Q: The target is an ABM domain-containing protein from Pseudomonadota, with this sequence: MYAVCVTFKIRPGQMDQFLPQMVENARTSRALEPGCQQFDICRAGDMIFLYEIYDDHAAFEAHLASPHFRRFEVGTADMIAEKQVQFFDEVIR

The starting minibinder is: QRKVKYTAGLTFTFPKKEDAERVHKYELSKHKERAEDDGNFAFKLKKIEEDENGNYYFIIYYIFFEN

Computed backbone of the complex, before any changes:
């Protein structure tokens, strides 16, 4: 299992347009990517945290190449003040 | 005259160097394509470095210009 933890700081006034696009990306990933095991969205004010689990790195690469991720990334790039992505190659359950 | 509207910082941190290298290469080609297609977008992709904990990371800076 391959985990991806993402933190966004959303620019003031942009959350209302950011969040629906993030929800669409997460739901589409869960519905269409067989290697996407989990995709949770957590919010605190202008902060978003994602907890994503993939079968392996190749499954994550399939997510990166997906049309729904591309649409999300292009559509939201100018709404983000900061983004931090941390990868983990082990998930202990 | 092109003024900077705002900037953003993106940091990617990996436990494995080969994973950092694969994503770094993909991010480079993707952002080059966007910068060619959008005259109001530029980026700086920093090289992969190792932190004190043995993780591998790189930073992308986005630059958005006003029309």
């Amino acid at each position: 299992m391959y985990a991806v933890c993402v933190t966004f700081k959303i620019r003031p006034g942009q959350m209302d347009q950011f969040l629906p696009q993030m929800v669409e990306n997460a739901r589409t990933s869960r519905a269409l990517e067989p290697g996407c095991q989990q995709f949770d969205i957590c919010r605190a004010g202008d902060m978003i945290f994602l907890y994503e689990i993939y079968d392996d790195h190749a499954a994550f690469e399939a997510h990166l190449a997906s049309p729904h991720f591309r649409r999300f990334e292009v559509g939201t790039a100018d709404m983000i003040a900061e983004k931090q992505v941390q990868f983990f190659d082990e998930v202990i359950r | 005259q092109r003024k900077v509207k705002y900037t953003a910082g993106l940091t990617f941190t990996f436990p494995k160097k080969e994973d950092a290298e694969r994503v770094h290469k993909y991010e480079l080609s993707k952002h080059k394509e966007r910068a060619e297609d959008d005259g109001n977008f530029a980026f700086k992709l920093k090289k992969i470095e190792e932190d004190e904990n043995g993780n591998y990371y790189f930073i992308i800076y986005y630059i958005f210009f006003e029309n």

A: Every structure and effect described here is a computed prediction, not a measurement.

Q: The first design combines G9T and T13Y in the binder's first strand. G9 makes a backbone hydrogen bond with target K83, while T13 pairs with the backbone of target V85 and F87 and rests against Q86. Would binding suffer?

A: No, it is predicted to hold steady. Those contacts persist, and T9 also pairs with target A81. Nearby, the backbone of binder T7 gains a hydrogen bond to target R11, while binder Y6 loses its bond to target D78. Pairing through the backbone probably leaves some freedom in the side chains. The starting sequence remains the parent, the best design so far, on which the next is built.

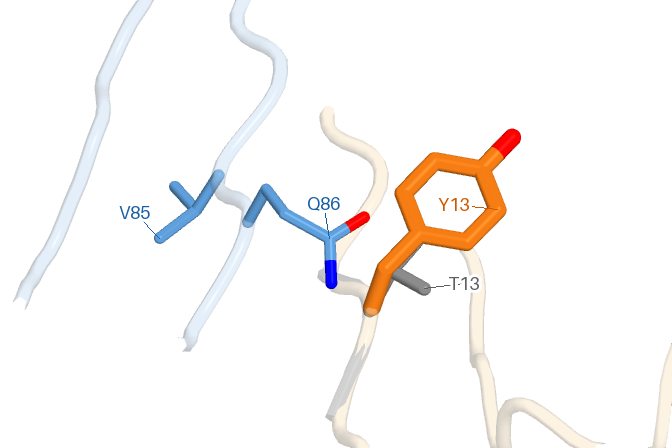
T13Y is shown beside target V85 and Q86, with the old side chain gray, the new one orange and the target's residues blue. Each close-up shows one of several predicted models, with close polar atoms joined by dashes; the text goes by what most predictions agree on, which may be fewer bonds.

Q: Binder F14, in the same strand, lies against target F87. Is the F14Y version a better binder than the parent?

A: No, it is predicted to be far poorer, and it is dropped. The binder has no reliable placement, so its new contacts are unknown. Tyrosine adds only a hydroxyl, which suggests that this site lacks either the room or a hydrogen-bonding partner for one.

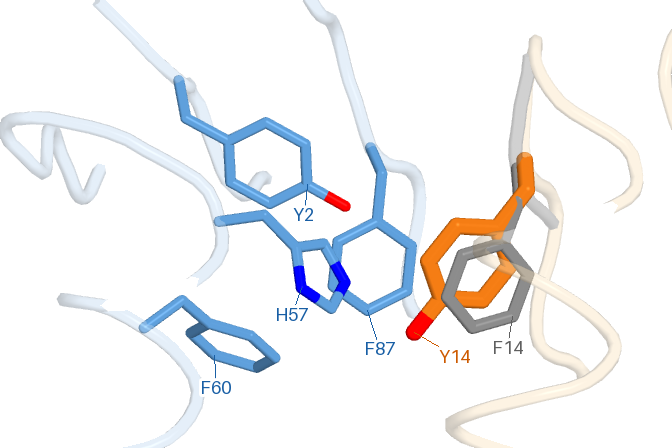
F14Y is shown with target Y2, H57, F60 and F87.

Q: What's the verdict on G9N alone, at the glycine that pairs with target K83?

A: Neutral. Predicted binding is about the same, so the parent stays. N9 pairs with the backbone of target A81 and K83, as threonine did, again suggesting that the main chain does the work here.

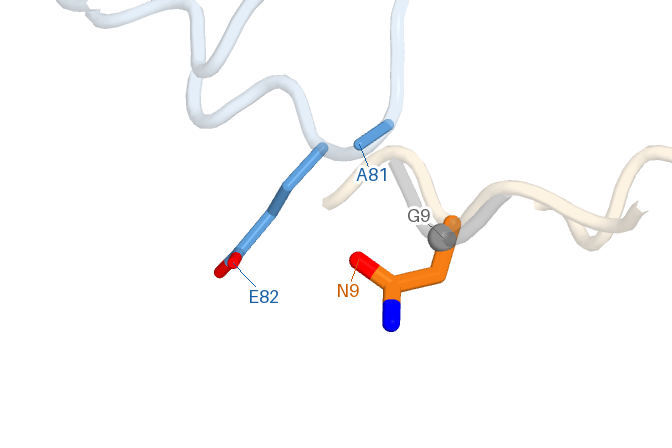
G9N is shown with target A81 and E82.

Q: Binder Y6, early in the first strand, sits against target R11 and D78 and hydrogen-bonds to the D78 backbone. If Y6H were made, would binding suffer?

A: No, predicted binding actually improves, and this design becomes the parent. H6 keeps those contacts and adds a hydrogen bond to target R11. An unprotonated histidine nitrogen can accept a hydrogen bond from arginine, which may explain the gain.

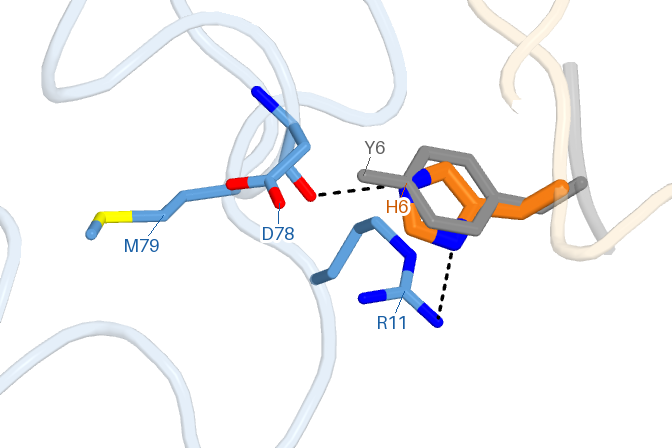
Y6H is shown with target R11, D78 and M79.

Q: In the binder's helix, Y26 leans on target L64 and hydrogen-bonds to its backbone. Does Y26R make a better binder than the parent?

A: No, a far poorer one by prediction, so Y26 stays. R26 still meets target L64 and forms a salt bridge with E61, but the hydrogen bond to the backbone is gone. A flexible charged chain apparently cannot replace the fit of the ring and its hydroxyl.

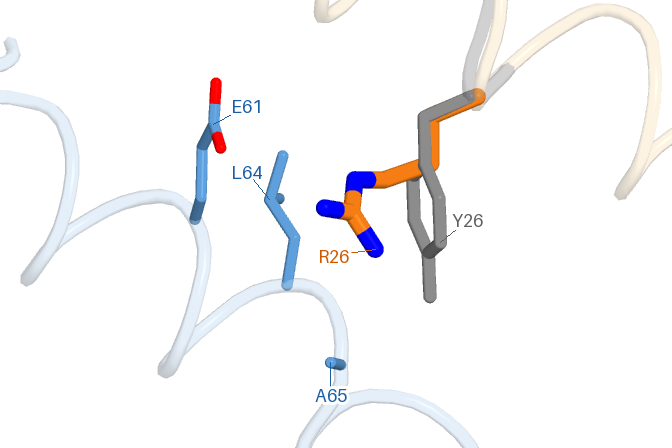
Y26R is shown with target E61, L64 and A65.

Q: Binder H6 contacts and hydrogen-bonds with target R11 and D78, and the helix residue K30 lies against target E73 in a salt bridge. What's the verdict on H6E with K30Q?

A: Unfavourable, with weaker predicted binding, and neither is kept. E6 forms a salt bridge with target R11 but loses D78, while Q30 leaves target E73 and only grazes R70. Either loss could be responsible, since the substitutions come together.

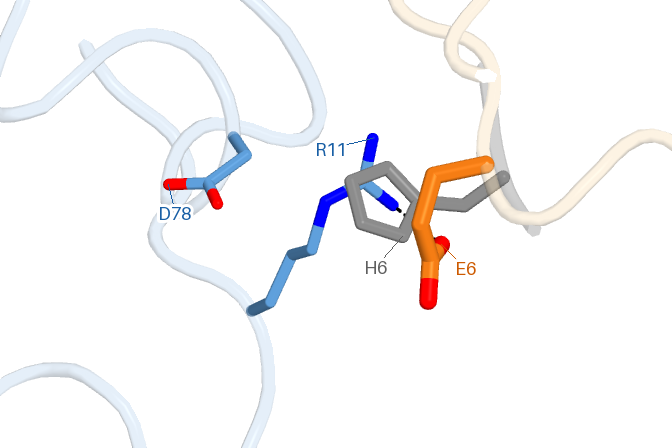
H6E is shown with target R11 and D78.

Q: Binder P15, in the loop after the first strand, touches target F87 and D89. F64, in the binder's fourth strand, covers target A77 and D78. Would binding suffer with P15I and F64Y?

A: Yes, it is predicted to suffer badly, so the parent is unchanged. I15 hardly reaches target F87. Y64 stays against target D78 but trades packing on A77 for a hydrogen bond to its backbone. Elsewhere, binder R22 replaces D19 against target H57, and binder E33 gains a salt bridge with target R70. Losing proline's rigidity or adding a hydroxyl to a nonpolar contact could each be costly.

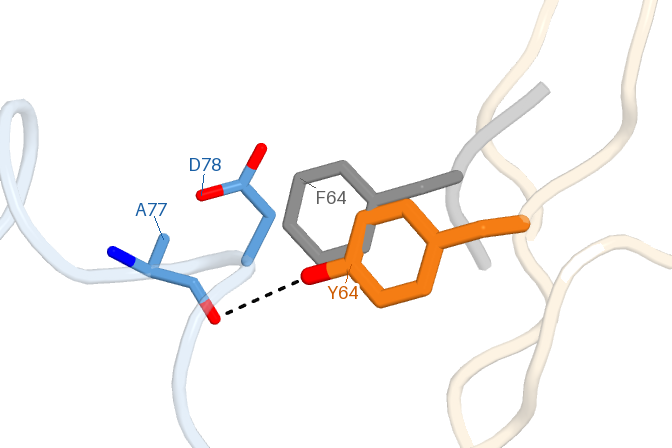
F64Y is shown with target A77 and D78.

Q: Binder L10, in the first strand, rests on target K83, while Y62, in the fourth, just brushes target E73 and A77. Is a version with L10S and Y62F better than the parent?

A: No, they are predicted to be on par, and the parent stays. S10 still meets target K83, and F62 has no lasting contact with the target. Neither leucine's bulk nor tyrosine's hydroxyl seems essential here.

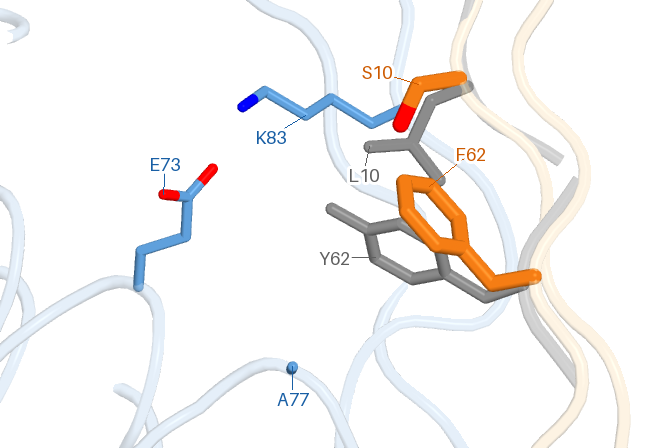
L10S and Y62F are shown with target E73, A77 and K83.

Q: In the first strand, binder F12 lies against target V85 and F87, and binder F14 against F87 too. What's the verdict on F12Y with F14R?

A: Strongly unfavourable, with much weaker predicted binding, so both are discarded. The placement is too uncertain to read contacts from. Both substitutions bring polar groups to a hydrophobic patch. That fits the F14Y result, although the effect of F12Y cannot be separated out.

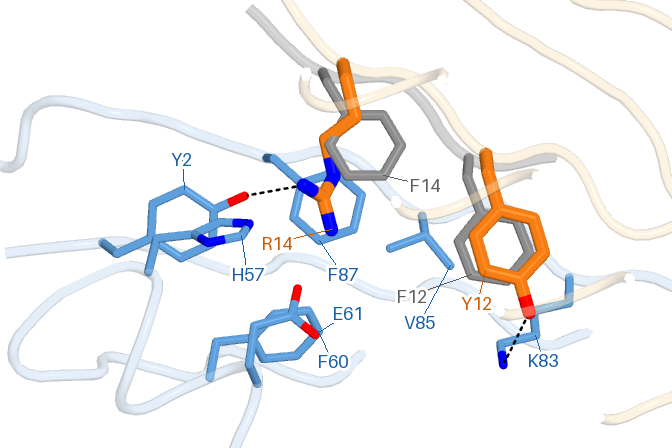
F12Y and F14R are shown with target residues including F60, V85 and F87.

Q: The binder's loop residue K16 forms a salt bridge with target D89, and its helix residue R34 skims target R70, E73, V74 and A77. If K16M and R34K were made, would binding suffer?

A: Yes, modelled binding weakens, and neither is carried forward. M16 scarcely touches target D89, and K34 has no stable contact. The missing salt bridge is a plausible cause, but shortening the side chain at position 34 may contribute.

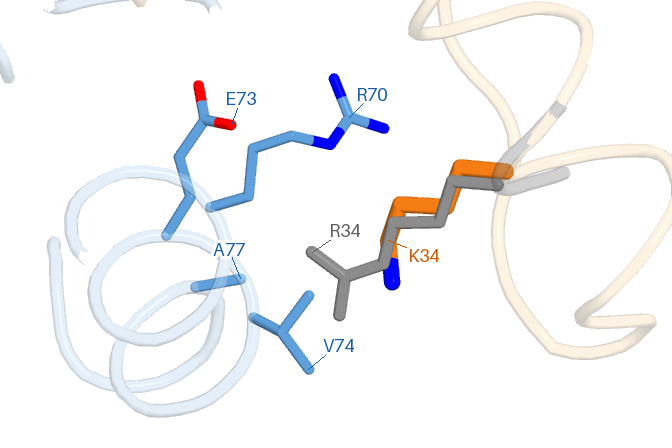
R34K is shown with target R70, E73, V74 and A77.

Q: Back at binder Y62, with its light contact to target E73 and A77, is the Y62R version a better binder than the parent?

A: Yes, it is predicted to be the better binder, and Y62R joins Y6H in the parent. R62 still only brushes the same residues, so the contacts do not explain the gain. One possibility is longer-range attraction between arginine and the acidic target E73.

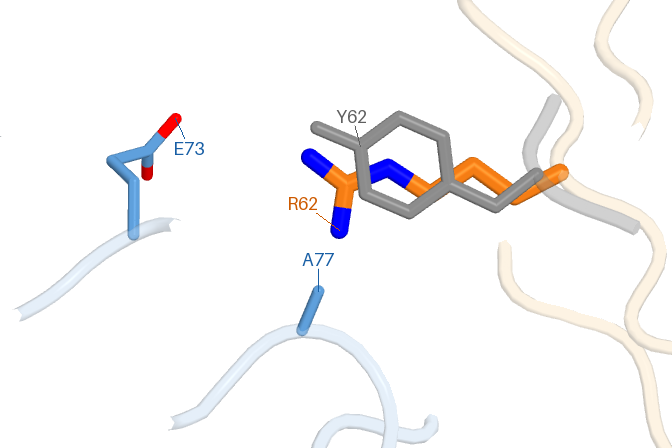
Y62R is shown with target E73 and A77.

Q: In the binder's loop, P15 sits against target F87 and D89, and K16 against D89. What's the verdict on P15Q with K16A?

A: Unfavourable. Predicted binding is weaker, so the loop stays as it is. Q15 makes only glancing contact with target F87, F88 and D89, and A16 has no steady partner. Binder D19 gains a hydrogen bond to target H57, while binder R22 loses its salt bridge with target E61. The original pair probably suits this site through some combination of shape and charge.

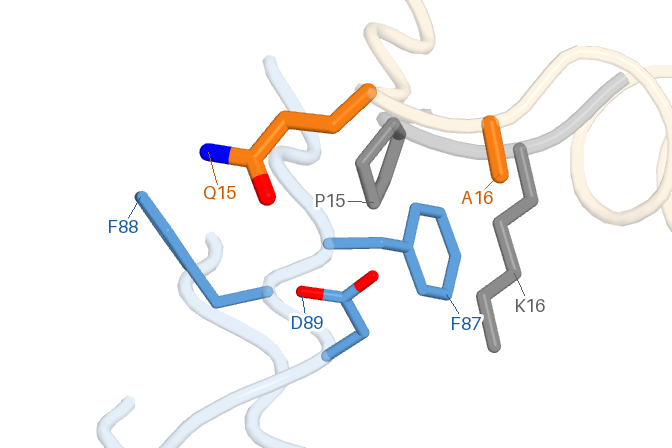
P15Q and K16A are shown with target F87, F88 and D89.

Q: Binder N55, in the fourth strand, only just reaches target Q86. Would N55D make binding suffer?

A: No, it is expected to hold steady, and the parent keeps N55. D55 has the same faint contact with target Q86, so the position is probably too peripheral for the added charge to matter.

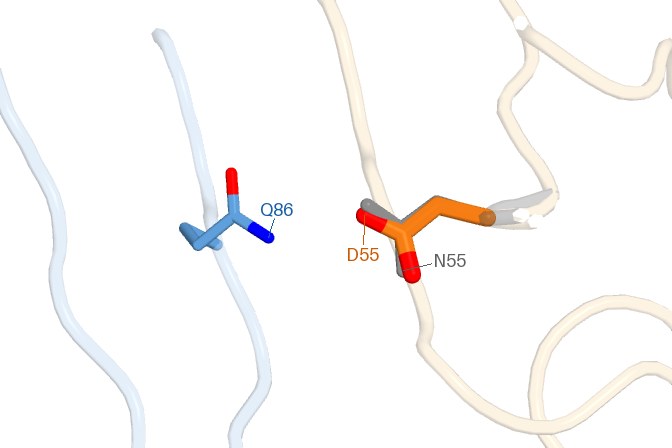
N55D is shown with target Q86.

Q: In the current parent's helix, K30 has no steady target contact, and R34 grazes target V74 and A77. Is a version with K30F and R34F the better binder?

A: Yes, by prediction it is, and it becomes the parent. F30 settles against target E73 and V74, F34 against target V74 and A77, and binder Y26 now also meets target F69. The rings likely cover nonpolar surface on the target helix that the charged chains used poorly, though neither can take the credit alone.

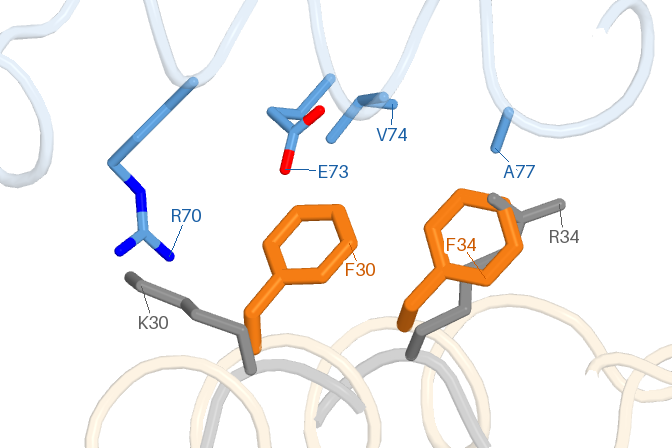
K30F and R34F are shown with target R70, E73, V74 and A77.

Q: Binder T11, in the first strand, pairs with the backbone of target K83 and V85. What's the verdict on T11M?

A: Neutral. Computed binding is essentially unchanged, and T11 stays. M11 makes the same backbone hydrogen bonds, which probably matter more here than the side chain does.

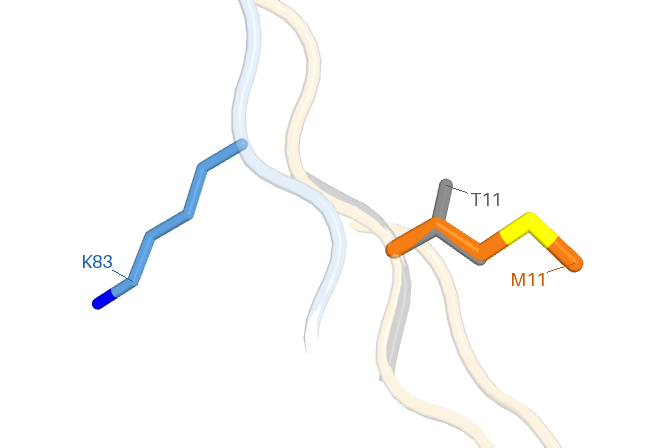
T11M is shown with target K83.

Q: Binder F34 now covers target V74 and A77. If F34H were made, would binding suffer?

A: Yes, it is predicted to suffer, so F34 is retained. H34 hydrogen-bonds to target R70 and still touches V74, but loses A77. The smaller, more polar ring seems to cover this patch less well, and the new bond apparently does not compensate.

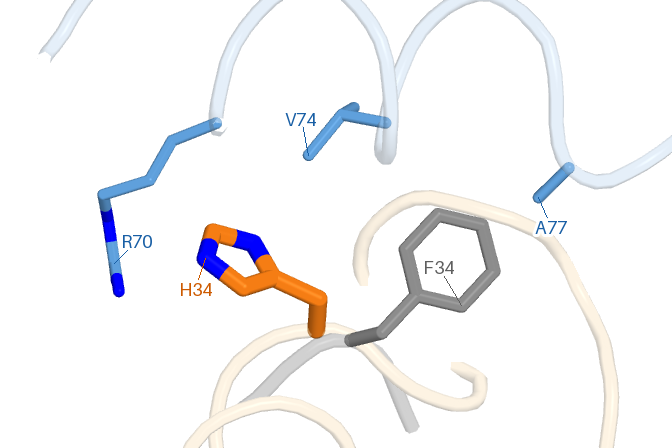
F34H is shown with target R70, V74 and A77.

Q: R22, in the binder's helix, forms a salt bridge with target E61. Is the R22K version better than the parent?

A: No, the predictions put them on par, and R22 stays. K22 preserves the salt bridge and also rests against target H57, suggesting that either positive side chain can serve.

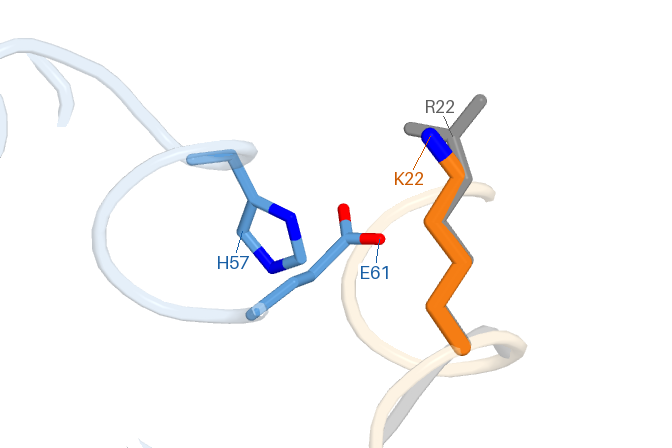
R22K is shown with target H57 and E61.

Q: Which design is best overall?

A: The one carrying Y6H, K30F, R34F and Y62R. It is predicted to bind far better than the start, with a confidently modelled interface. Its sequence is: QRKVKHTAGLTFTFPKKEDAERVHKYELSFHKEFAEDDGNFAFKLKKIEEDENGNYYFIIYRIFFEN

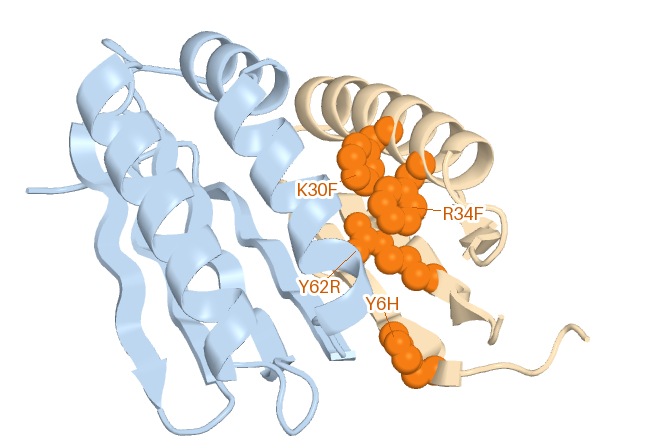
The whole final complex is shown with the target pale blue, the binder pale orange and the side chains that differ from the start as orange spheres.

Q: What does this target want from a binder?

A: The predictions favour a strand that pairs with the backbone of target A81, K83, V85 and F87. Binder positions 9, 11 and 13 supply that pairing and tolerate the substitutions tried. At one end, histidine is preferred to tyrosine at binder position 6, against target R11 and D78, although its hydrogen bonds are absent from the final model. At the other, the favoured designs keep nonpolar F12 and F14 against target V85 and F87, followed by P15 and a positive K16 beside target D89.

Along the binder's helix, they favour a positive residue at 22 for target E61, tyrosine at 26 for target L64 and F69, and phenylalanines at 30 and 34 around target V74. In the fourth strand, they favour arginine at 62 near target E73 and retain F64 against target A77 and D78.

The main things to avoid are more polar replacements for the rings at binder positions 14, 26 and 34, even when they offer a new hydrogen bond or salt bridge. Changes to binder P15 or K16 also look risky, though each appears only alongside another substitution.